# Fitting an antibody to a MerR regulator

A tyrosine stood out from one helix of the target, its aromatic ring close to two positively charged arginines. That target was a DNA-binding MerR transcriptional regulator from Actinomycetes, possibly a single domain of it, and the binder was an antibody Fv. Every structure and binding effect described here was computed, not measured.

The target sequence was: MTDRHERTITIGELAARTGLSVRAVRYYEQHGLLPAVRTSAGHRRFDPEAAETVRRIRLFLDAGLPLAIVARVLPCFEGGDRLASCVADYLDEHMDSLARRMEELDEQRGTLQRLQELVVA

The antibody began as: VH: EVQLVQSGPEVKKPGASIKVSCRASGYTFTDYDITWVRQAPGQGLEWMGWISPYTGITNSAQKFQGRVTMTTDTSTSTAYMEVRSLRSDDTAVYYCARINPTRPNDIYFDYWGQGTLVTVSS VL: DIVMTQSPLSLPVTLGQPASISCRSSRGLVDSNGYIELNWFQQRPGQSPRRLIHNGSNRDSGVPDRFSGSGSRTDFTLKISRVEAEDVGVYYCMQTYEEPLTFGQGTKVEIK

Here is the predicted structure of the unmutated complex.
């Protein structure tokens, strides 16, 4: 039986394996997204499989989801790259929000284009 | 438009407490954390901690543990920071700011309140 | 706690001339992934702080390219290549390497 402490990695090792800053790993752990145990000196230790959890967090954050939403949808992963239906409403809501922002930006661009046409050469 | 609007300036005596409010608008309040930073006259900025409106989790600098309480009221989209047992060196402008983890490696304070001057004098 | 020491604390500059602000930390700020846990903030008179630089040298969106950050480990520099009237204010470095997050004392930039 492998000793749990012998199989854990440091916050620095997790950051290095995932391309995260140590600050980001610390922040996610403080939010309960990355389970850690503490050494007697107070240093964080992580299961090596936390690297996969980080990859999943990055998928959602890169899509623009707020961290609080990411916390709610992380359990919807069903192994590998599959997502359970529990995330569907969150994704639909976010897509709707993005669509509204894109429409607003397109309207701003159209107005700027009209103003450019008024400029005397 | 994201806005953080803080309560007005206050004068307090040593030993009293102060509760500064920070009302958020223009976004879903529970989606982002709120951090508190203060600035004593003629001195630099000092980080105090943060609160998650979604989970209620707080994280404060050890210097302030025991004297500072951060809370939120999600029904009014308002964060609060209370300092108890005020001393003259707690005189400062207190700022709230929203924490934005836009990318995993870039967690920063993107919108700030206007600041609240708290003066502690006898 | 990590102590951040800025110099100079007051920096009068002629309009159009360069300005340079030093920040020294009591510990190395480079993490195991090479990420530099050092940010720079600007606070214009009467305004809230605004971040200019993260990761030691990366300008935030909307920050003019006359601002640049450099340095490593414990010694960092913010440079303004040509100071403009709008650059008046106080500049702070901040470390994010460990909690509590700590700021330098600030450097007041003013036009002489």
């Amino acid at each position: 039986m492998t000793d749990r402490h012998e199989r854990t990695i440091t916050i620095g090792e997790l950051a290095a394996r995932t391309g995260l800053s140590v600050r980001a790993v610390r922040y996610y752990e403080q939010h309960g997204l990355l389970p850690a145990v503490r050494t007697s000196a107070g240093h964080r230790r992580f299961d090596p499989e936390a690297a996969e959890t980080v990859r999943r967090i990055r998928l959602f954050l890169d899509a623009g989801l707020p961290l609080a939403i990411v916390a709610r949808v992380l359990p919807c992963f069903e192994g590998g790259d599959r997502l359970a239906s529990c995330v569907a409403d969150y994704l639909d809501e976010h897509m709707d929000s993005l669509a509204r922002r894109m429409e607003e930006l397109d309207e701003q661009r159209g107005t700027l284009q009209r103003l450019q046409e008024l400029v005397v050469a | 438009e994201v806005q953080l609007v803080q309560s007005g300036p206050e004068v307090k005596k040593p030993g009293a407490s102060i509760k500064v409010s920070c009302r958020a608008s223009g976004y879903t309040f529970t989606d982002y954390d709120i951090t508190w930073v203060r600035q004593a006259p003629g001195q630099g900025l000092e980080w105090m901690g943060w609160i998650s409106p979604y989970t209620g989790i707080t994280n404060s600098a050890q210097k302030f543990q025991g004297r500072v309480t951060m809370t939120t009221d999600t029904s009014t989209s308002t964060a609060y920071m209370e300092v108890r047992s005020l001393r003259s060196d707690d005189t400062a402008v207190y700022y709230c700011a929203r924490i934005n983890p836009t990318r995993p490696n870039d967690i920063y304070f993107d919108y700030w309140g206007q600041g609240t001057l708290v003066t502690v004098s006898s | 706690d990590i102590v951040m020491t800025q110099s100079p604390l007051s920096l009068p500059v002629t309009l159009g001339q360069p300005a340079s602000i030093s920040c020294r930390s009591s510990r190395g700020l480079v993490d195991s992934n090479g990420y530099i846990e050092l940010n720079w903030f600007q606070q214009r008179p009467g305004q809230s702080p605004r971040r200019l630089i993260h990761n030691g040298s990366n300008r935030d969106s909307g920050v003019p390219d006359r601002f640049s950050g450099s340095g490593s480990r414990t010694d960092f520099t913010l440079k303004i290549s040509r100071v403009e009237a709008e650059d008046v204010g106080v500049y702070y470095c901040m470390q994010t390497y460990e909690e509590p997050l700590t700021f330098g004392q600030g450097t007041k930039v003013e036009i002489k």

Numbering ran sequentially along each chain, not by an antibody scheme. Residues marked heavy or light belonged to the antibody, and the others to the target.

At the outset, that tyrosine, Tyr27, met heavy Asp33, heavy Trp50, heavy Ile99 and heavy Ile107. The light chain's CDR-L3 faced Arg23 and Arg26, while CDR-L1 followed the target from Gly12 to Val22.

## 1. Heavy p.Thr30Ile

The first replacement put isoleucine in place of heavy Thr30, a CDR-H1 residue that only grazed Ala68. Predicted affinity was essentially unchanged, and the parent sequence, meaning the best design so far, stayed. Isoleucine also just brushed Ala68, suggesting a position too peripheral to matter much.

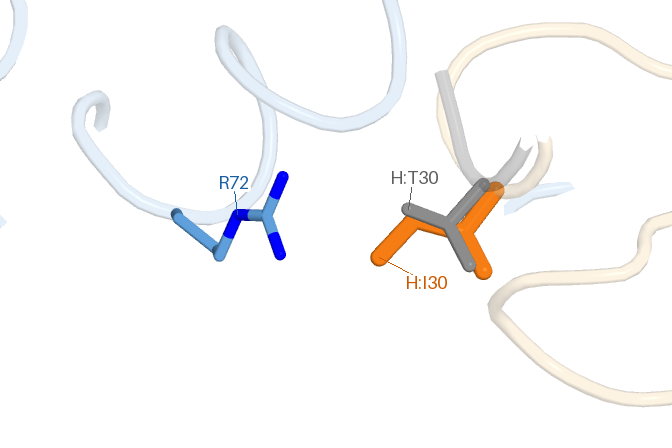
Heavy p.Thr30Ile near Arg72, with the old side chain in gray, the new one in orange and the target in blue. Each close-up shows one of several predicted models, with close polar atoms joined by dashes; the discussion ignores those that don't recur across predictions.

## 2. Light p.Asn33Val

In CDR-L1, light Asn33 lay against Ala15, Ala16 and Gly19 and hydrogen-bonded to the backbone of Gly19 and Leu20. With valine there, predicted affinity held level, and the parent sequence was retained. Valine gave up the hydrogen bonds but rested on Gly19 and Leu20, so compact nonpolar packing may have compensated.

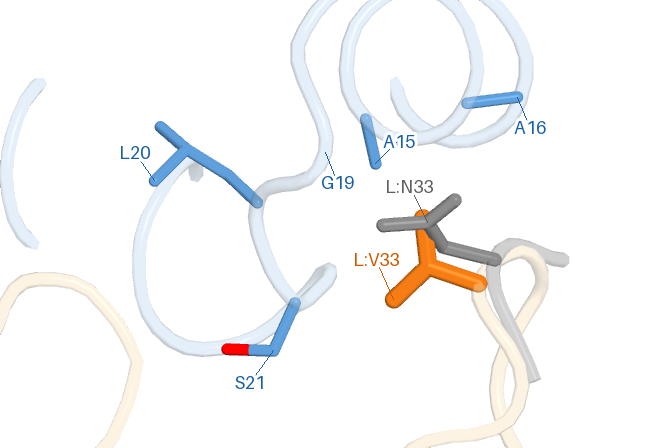
Light p.Asn33Val beside target Ala15, Ala16, Gly19, Leu20 and Ser21.

## 3. Heavy p.Tyr54Lys

Heavy Tyr54, in CDR-H2, leaned on Ala68 and Arg72. What did lysine do in its place? Predicted affinity was far lower, and the design was dropped. Lysine could not be placed reliably, so the reason remained uncertain, though lost packing and a positive charge beside Arg72 were plausible causes.

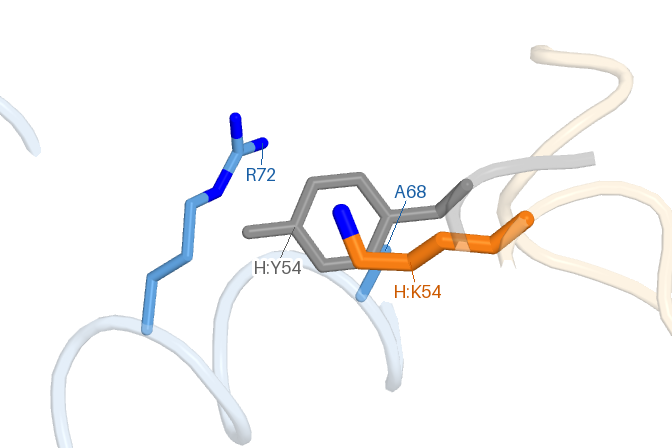
Heavy p.Tyr54Lys with target Ala68 and Arg72.

## 4. Heavy p.Tyr32Ile

Back in CDR-H1, isoleucine replaced heavy Tyr32, which sat against Pro66. This design had lower predicted affinity and was set aside. Isoleucine found no lasting contact, and both heavy Trp50 and heavy Ile99 lost their packing against Tyr27. Aromatic rings often pack well with proline, and this one may also have supported neighboring loops.

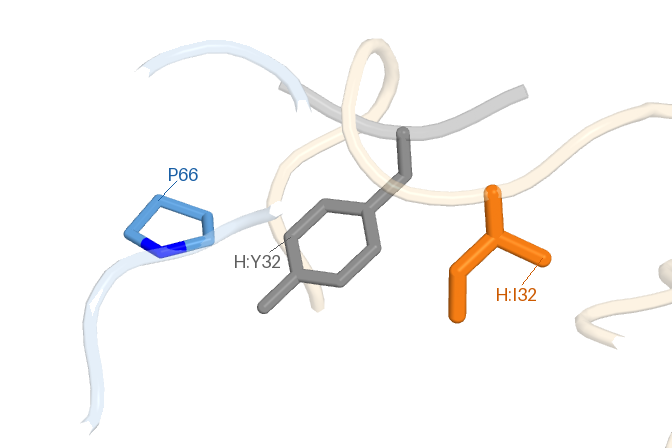
Heavy p.Tyr32Ile next to target Pro66.

## 5. Heavy p.Asp31Met

Next door, heavy Asp31 touched Pro66 and formed a salt bridge with Arg72. Changing it to methionine made no real difference to predicted affinity, so aspartate stayed. Methionine kept Pro66 and reached Ile69, apparently an even trade of a charge pair for hydrophobic contact.

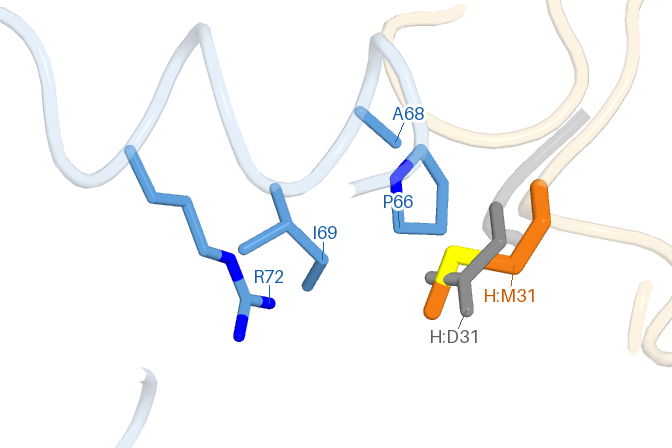
Heavy p.Asp31Met among target Pro66, Ala68, Ile69 and Arg72.

## 6. Light p.Leu101Asp

In CDR-L3, light Leu101 scarcely reached Arg23 and Arg26, and here it became aspartate. Predicted affinity was higher, and this design became the parent sequence. The aspartate formed a salt bridge with Arg23, although heavy Asn105 stopped packing against Leu20. A carboxylate probably suited this positive patch better than an underused hydrophobic side chain.

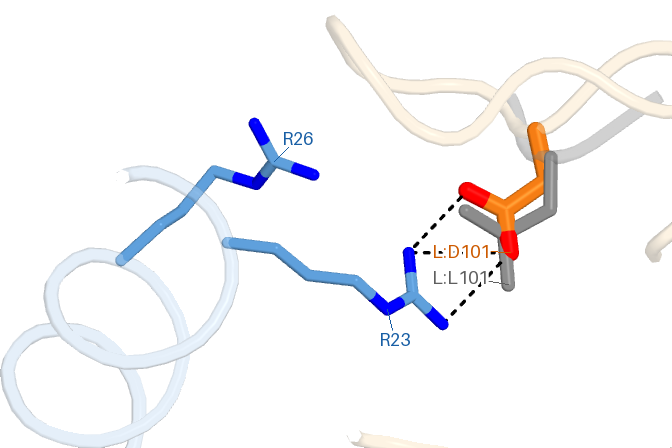
Light p.Leu101Asp facing target Arg23 and Arg26.

## 7. Heavy p.Pro104Leu

Leucine took the place of heavy Pro104, which rested on Leu20 and Arg58 from within CDR-H3. The result was lower predicted affinity, and proline was kept. Leucine made no consistent contact, and neighboring heavy Asn105 lost its hydrogen bond to the Ser21 backbone. Proline's rigidity may have held the loop in a shape that fitted.

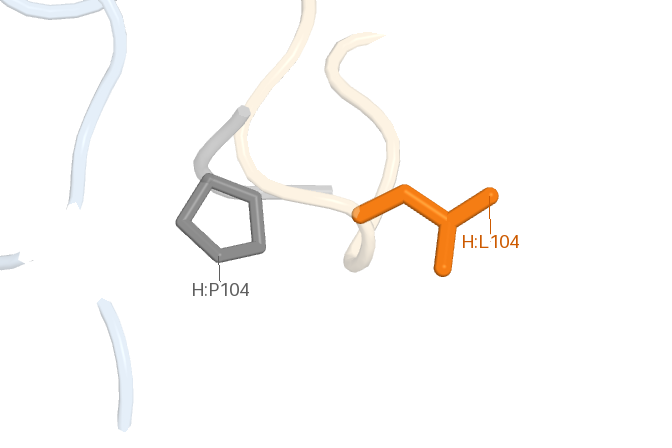
Heavy p.Pro104Leu, with the old binder overlaid on the new pose and no target residue near enough to draw.

## 8. Light p.Asn33Tyr

In the current parent sequence, light Asn33 touched Gly19 and hydrogen-bonded to the backbone of Ala15 and Leu20. Tyrosine at this position lowered predicted affinity and was not adopted. It packed only against Ala16, while light Asp31, light Ser32 and heavy Asn105 each lost a hydrogen bond to the target backbone. Since valine had been tolerated, bulk seemed the likely problem.

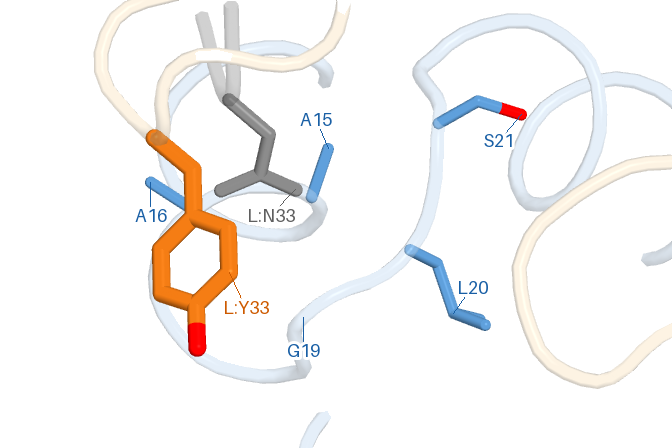
Light p.Asn33Tyr alongside target Ala15, Ala16, Gly19, Leu20 and Ser21.

## 9. Heavy p.Tyr54Leu

Heavy Tyr54, still lying on Ala68 and Arg72, was now exchanged for leucine. Predicted affinity came out about the same, leaving the parent sequence in place. Leucine retained only Ala68. Set beside the lysine result, this suggested that the ring was dispensable if an uncharged, hydrophobic side chain remained.

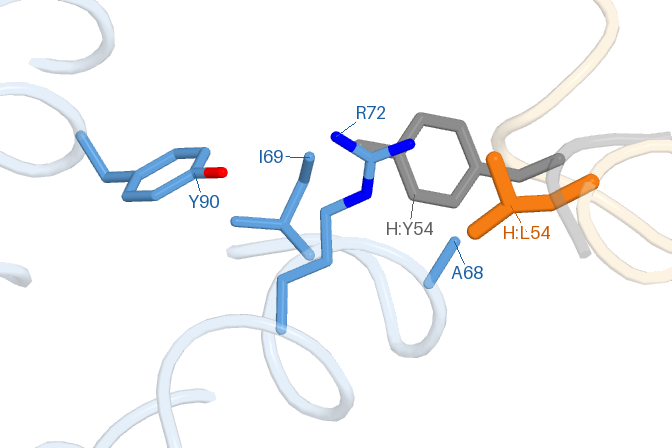
Heavy p.Tyr54Leu with target Ala68, Ile69, Arg72 and Tyr90.

## 10. Heavy p.Ile107Trp

Heavy Ile107, in CDR-H3, sat among Arg23, Ala24 and Tyr27, and its backbone hydrogen-bonded to Arg23. How did tryptophan fare there? Predicted affinity was lower, and isoleucine stayed. Tryptophan held no stable contact with the target, probably because its large double ring could not fit the space against the helix.

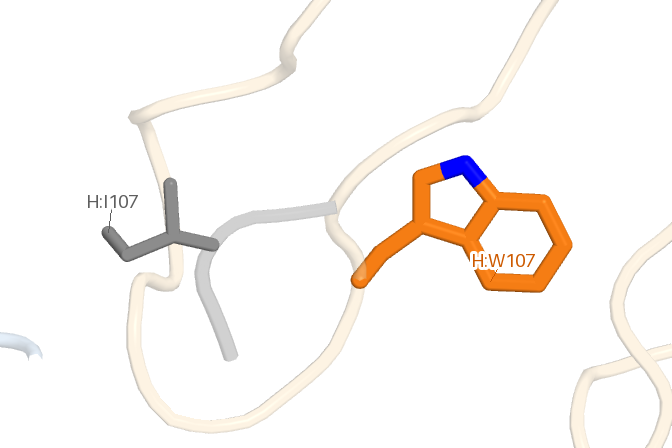
Heavy p.Ile107Trp, with the old binder superimposed on the new pose and no target residue within drawing range.

## 11. Heavy p.Pro101Ser

Serine replaced heavy Pro101, a CDR-H3 residue touching Tyr27 and Leu67. Higher predicted affinity made this the parent sequence, with light Asp101 carried along. Serine kept only Tyr27, and heavy Asn105 regained Leu20, but heavy Pro104 lost Arg58 and light Asp101 lost its salt bridge to Arg23. The contacts did not readily explain the gain; perhaps a small, less constrained residue let the loop settle.

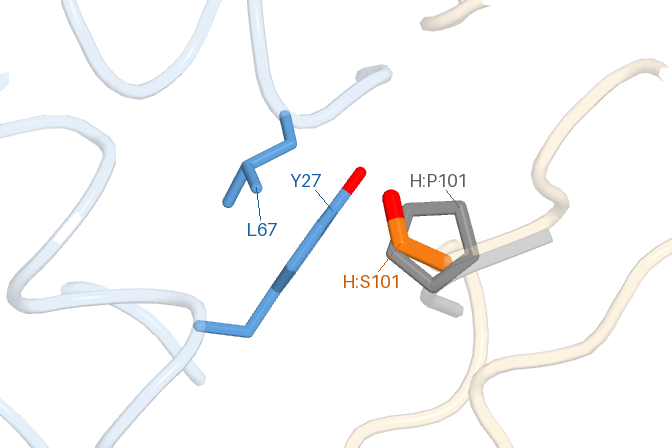
Heavy p.Pro101Ser near target Tyr27 and Leu67.

## 12. Heavy p.Ser101Leu

The new heavy Ser101, resting on Tyr27, was changed in turn to leucine. Predicted affinity fell below that of the parent sequence, which was kept. Leucine touched Leu61 instead of Tyr27, and light Asp101 recovered its salt bridge to Arg23. The larger side chain may have been unable to stay beside the tyrosine.

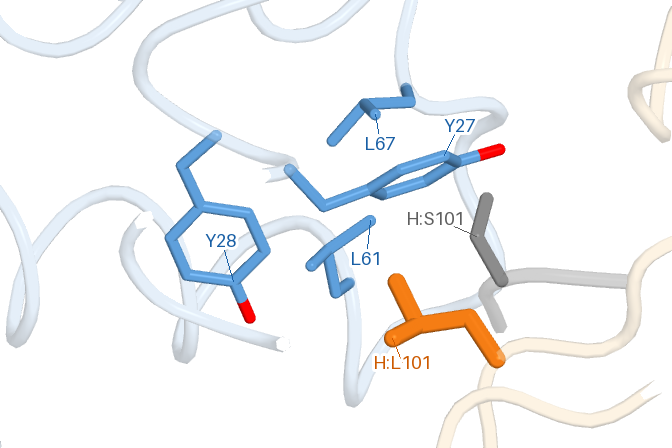
Heavy p.Ser101Leu among target Tyr27, Tyr28, Leu61 and Leu67.

## 13. Heavy p.Ser101Asp

Aspartate was also tried for heavy Ser101, against Tyr27. Predicted affinity hardly moved, and serine remained. Aspartate kept Tyr27, touched Leu67 and hydrogen-bonded to that residue's backbone. Elsewhere, heavy Asp31 gained a salt bridge with Arg72 while heavy Tyr54 lost its hydrogen bond to it, so gains and losses may have canceled.

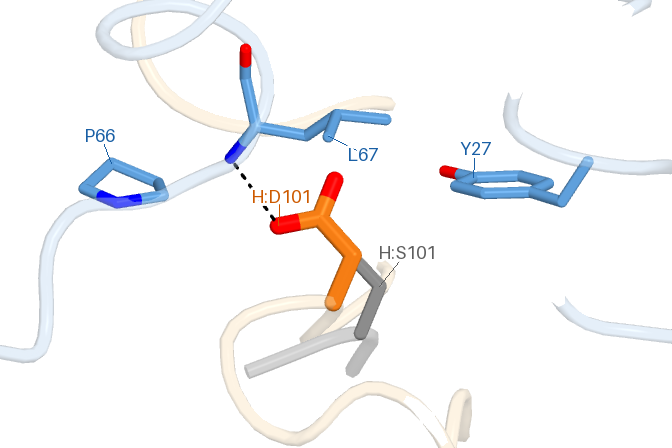
Heavy p.Ser101Asp beside target Tyr27, Pro66 and Leu67.

## 14. Heavy p.Ile107Asp

This design put aspartate at heavy Ile107, which still contacted Arg23, Ala24 and Tyr27. It had much lower predicted affinity and was discarded. Aspartate found no steady partner, the antibody shifted on the target, and heavy Asp33 and heavy Trp50 both lost their hold on Tyr27. Even with an arginine nearby, this spot apparently called for a fitted nonpolar side chain.

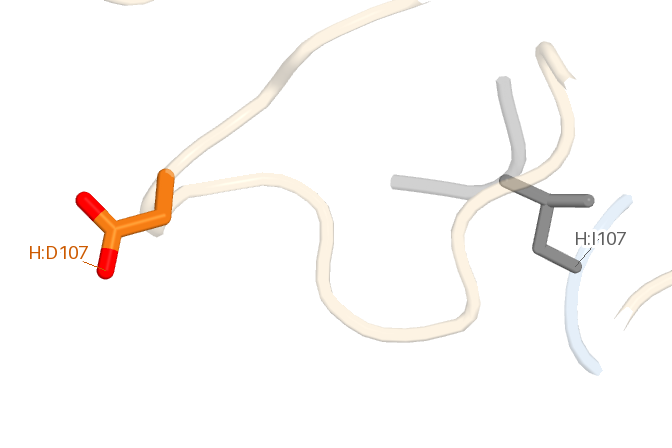
Heavy p.Ile107Asp, with the old binder laid over the new pose and no target residue close enough to show.

## 15. Heavy p.Ser101Arg

Arginine was substituted for heavy Ser101, whose packing partner was Tyr27. Predicted affinity was lower, so the parent sequence stood. Arginine lay on Leu67 and left Tyr27, and new contacts from heavy Pro104 to Tyr28 and Arg58 did not make up for it. As with leucine, excess size seemed a likely cause.

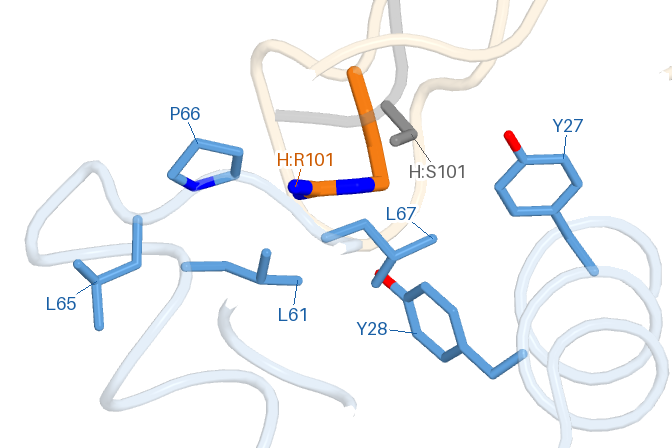
Heavy p.Ser101Arg with target Tyr27, Tyr28, Leu61, Leu65, Pro66 and Leu67.

## 16. Heavy p.Thr102Glu

One position along CDR-H3, heavy Thr102 made only glancing contact with Leu61. Glutamate left predicted affinity much as it was and was not carried forward. It too merely skimmed Leu61, probably leaving its charge in solvent.

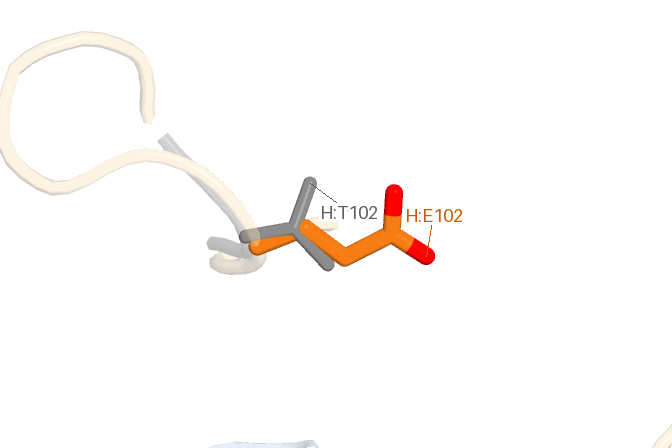
Heavy p.Thr102Glu, with no target residue near enough to appear.

## What the predictions favored

The best was design 11, combining light p.Leu101Asp with heavy p.Pro101Ser. Its predicted affinity was far higher than that of the starting antibody, and its interface was modelled with moderate confidence.

Its sequence was: VH: EVQLVQSGPEVKKPGASIKVSCRASGYTFTDYDITWVRQAPGQGLEWMGWISPYTGITNSAQKFQGRVTMTTDTSTSTAYMEVRSLRSDDTAVYYCARINSTRPNDIYFDYWGQGTLVTVSS VL: DIVMTQSPLSLPVTLGQPASISCRSSRGLVDSNGYIELNWFQQRPGQSPRRLIHNGSNRDSGVPDRFSGSGSRTDFTLKISRVEAEDVGVYYCMQTYEEPDTFGQGTKVEIK

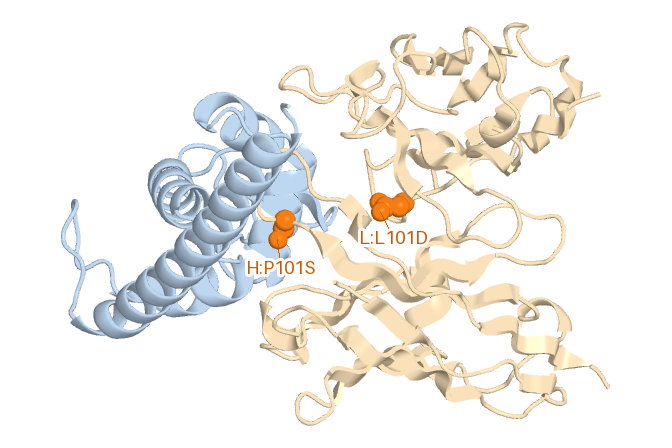
The whole final complex, with the target in pale blue, the binder in pale orange and the changed side chains as orange spheres.

So what did this target want? The predictions favored a close fit around Tyr27, with packing from heavy Trp50, heavy Ile99 and heavy Ile107 and a hydrogen bond from heavy Asp33. Heavy position 107 did best with a medium-sized hydrophobic side chain, and heavy position 101 with a small polar one, serine or aspartate. Near Arg23 and Arg26, where light Glu99 already formed a salt bridge, an acid at light position 101 was favored, although its own salt bridge did not persist in the best design.

Around that center, the predictions favored keeping heavy Pro104 and heavy Tyr32, a compact residue at light position 33, and tyrosine or leucine at heavy position 54. Heavy positions 30, 31 and 102 each tolerated the one replacement tried. The changes to avoid were added bulk at light position 33 or heavy positions 101 and 107 and, above all, lysine at heavy position 54 or aspartate at heavy position 107, where a charge took the place of close packing.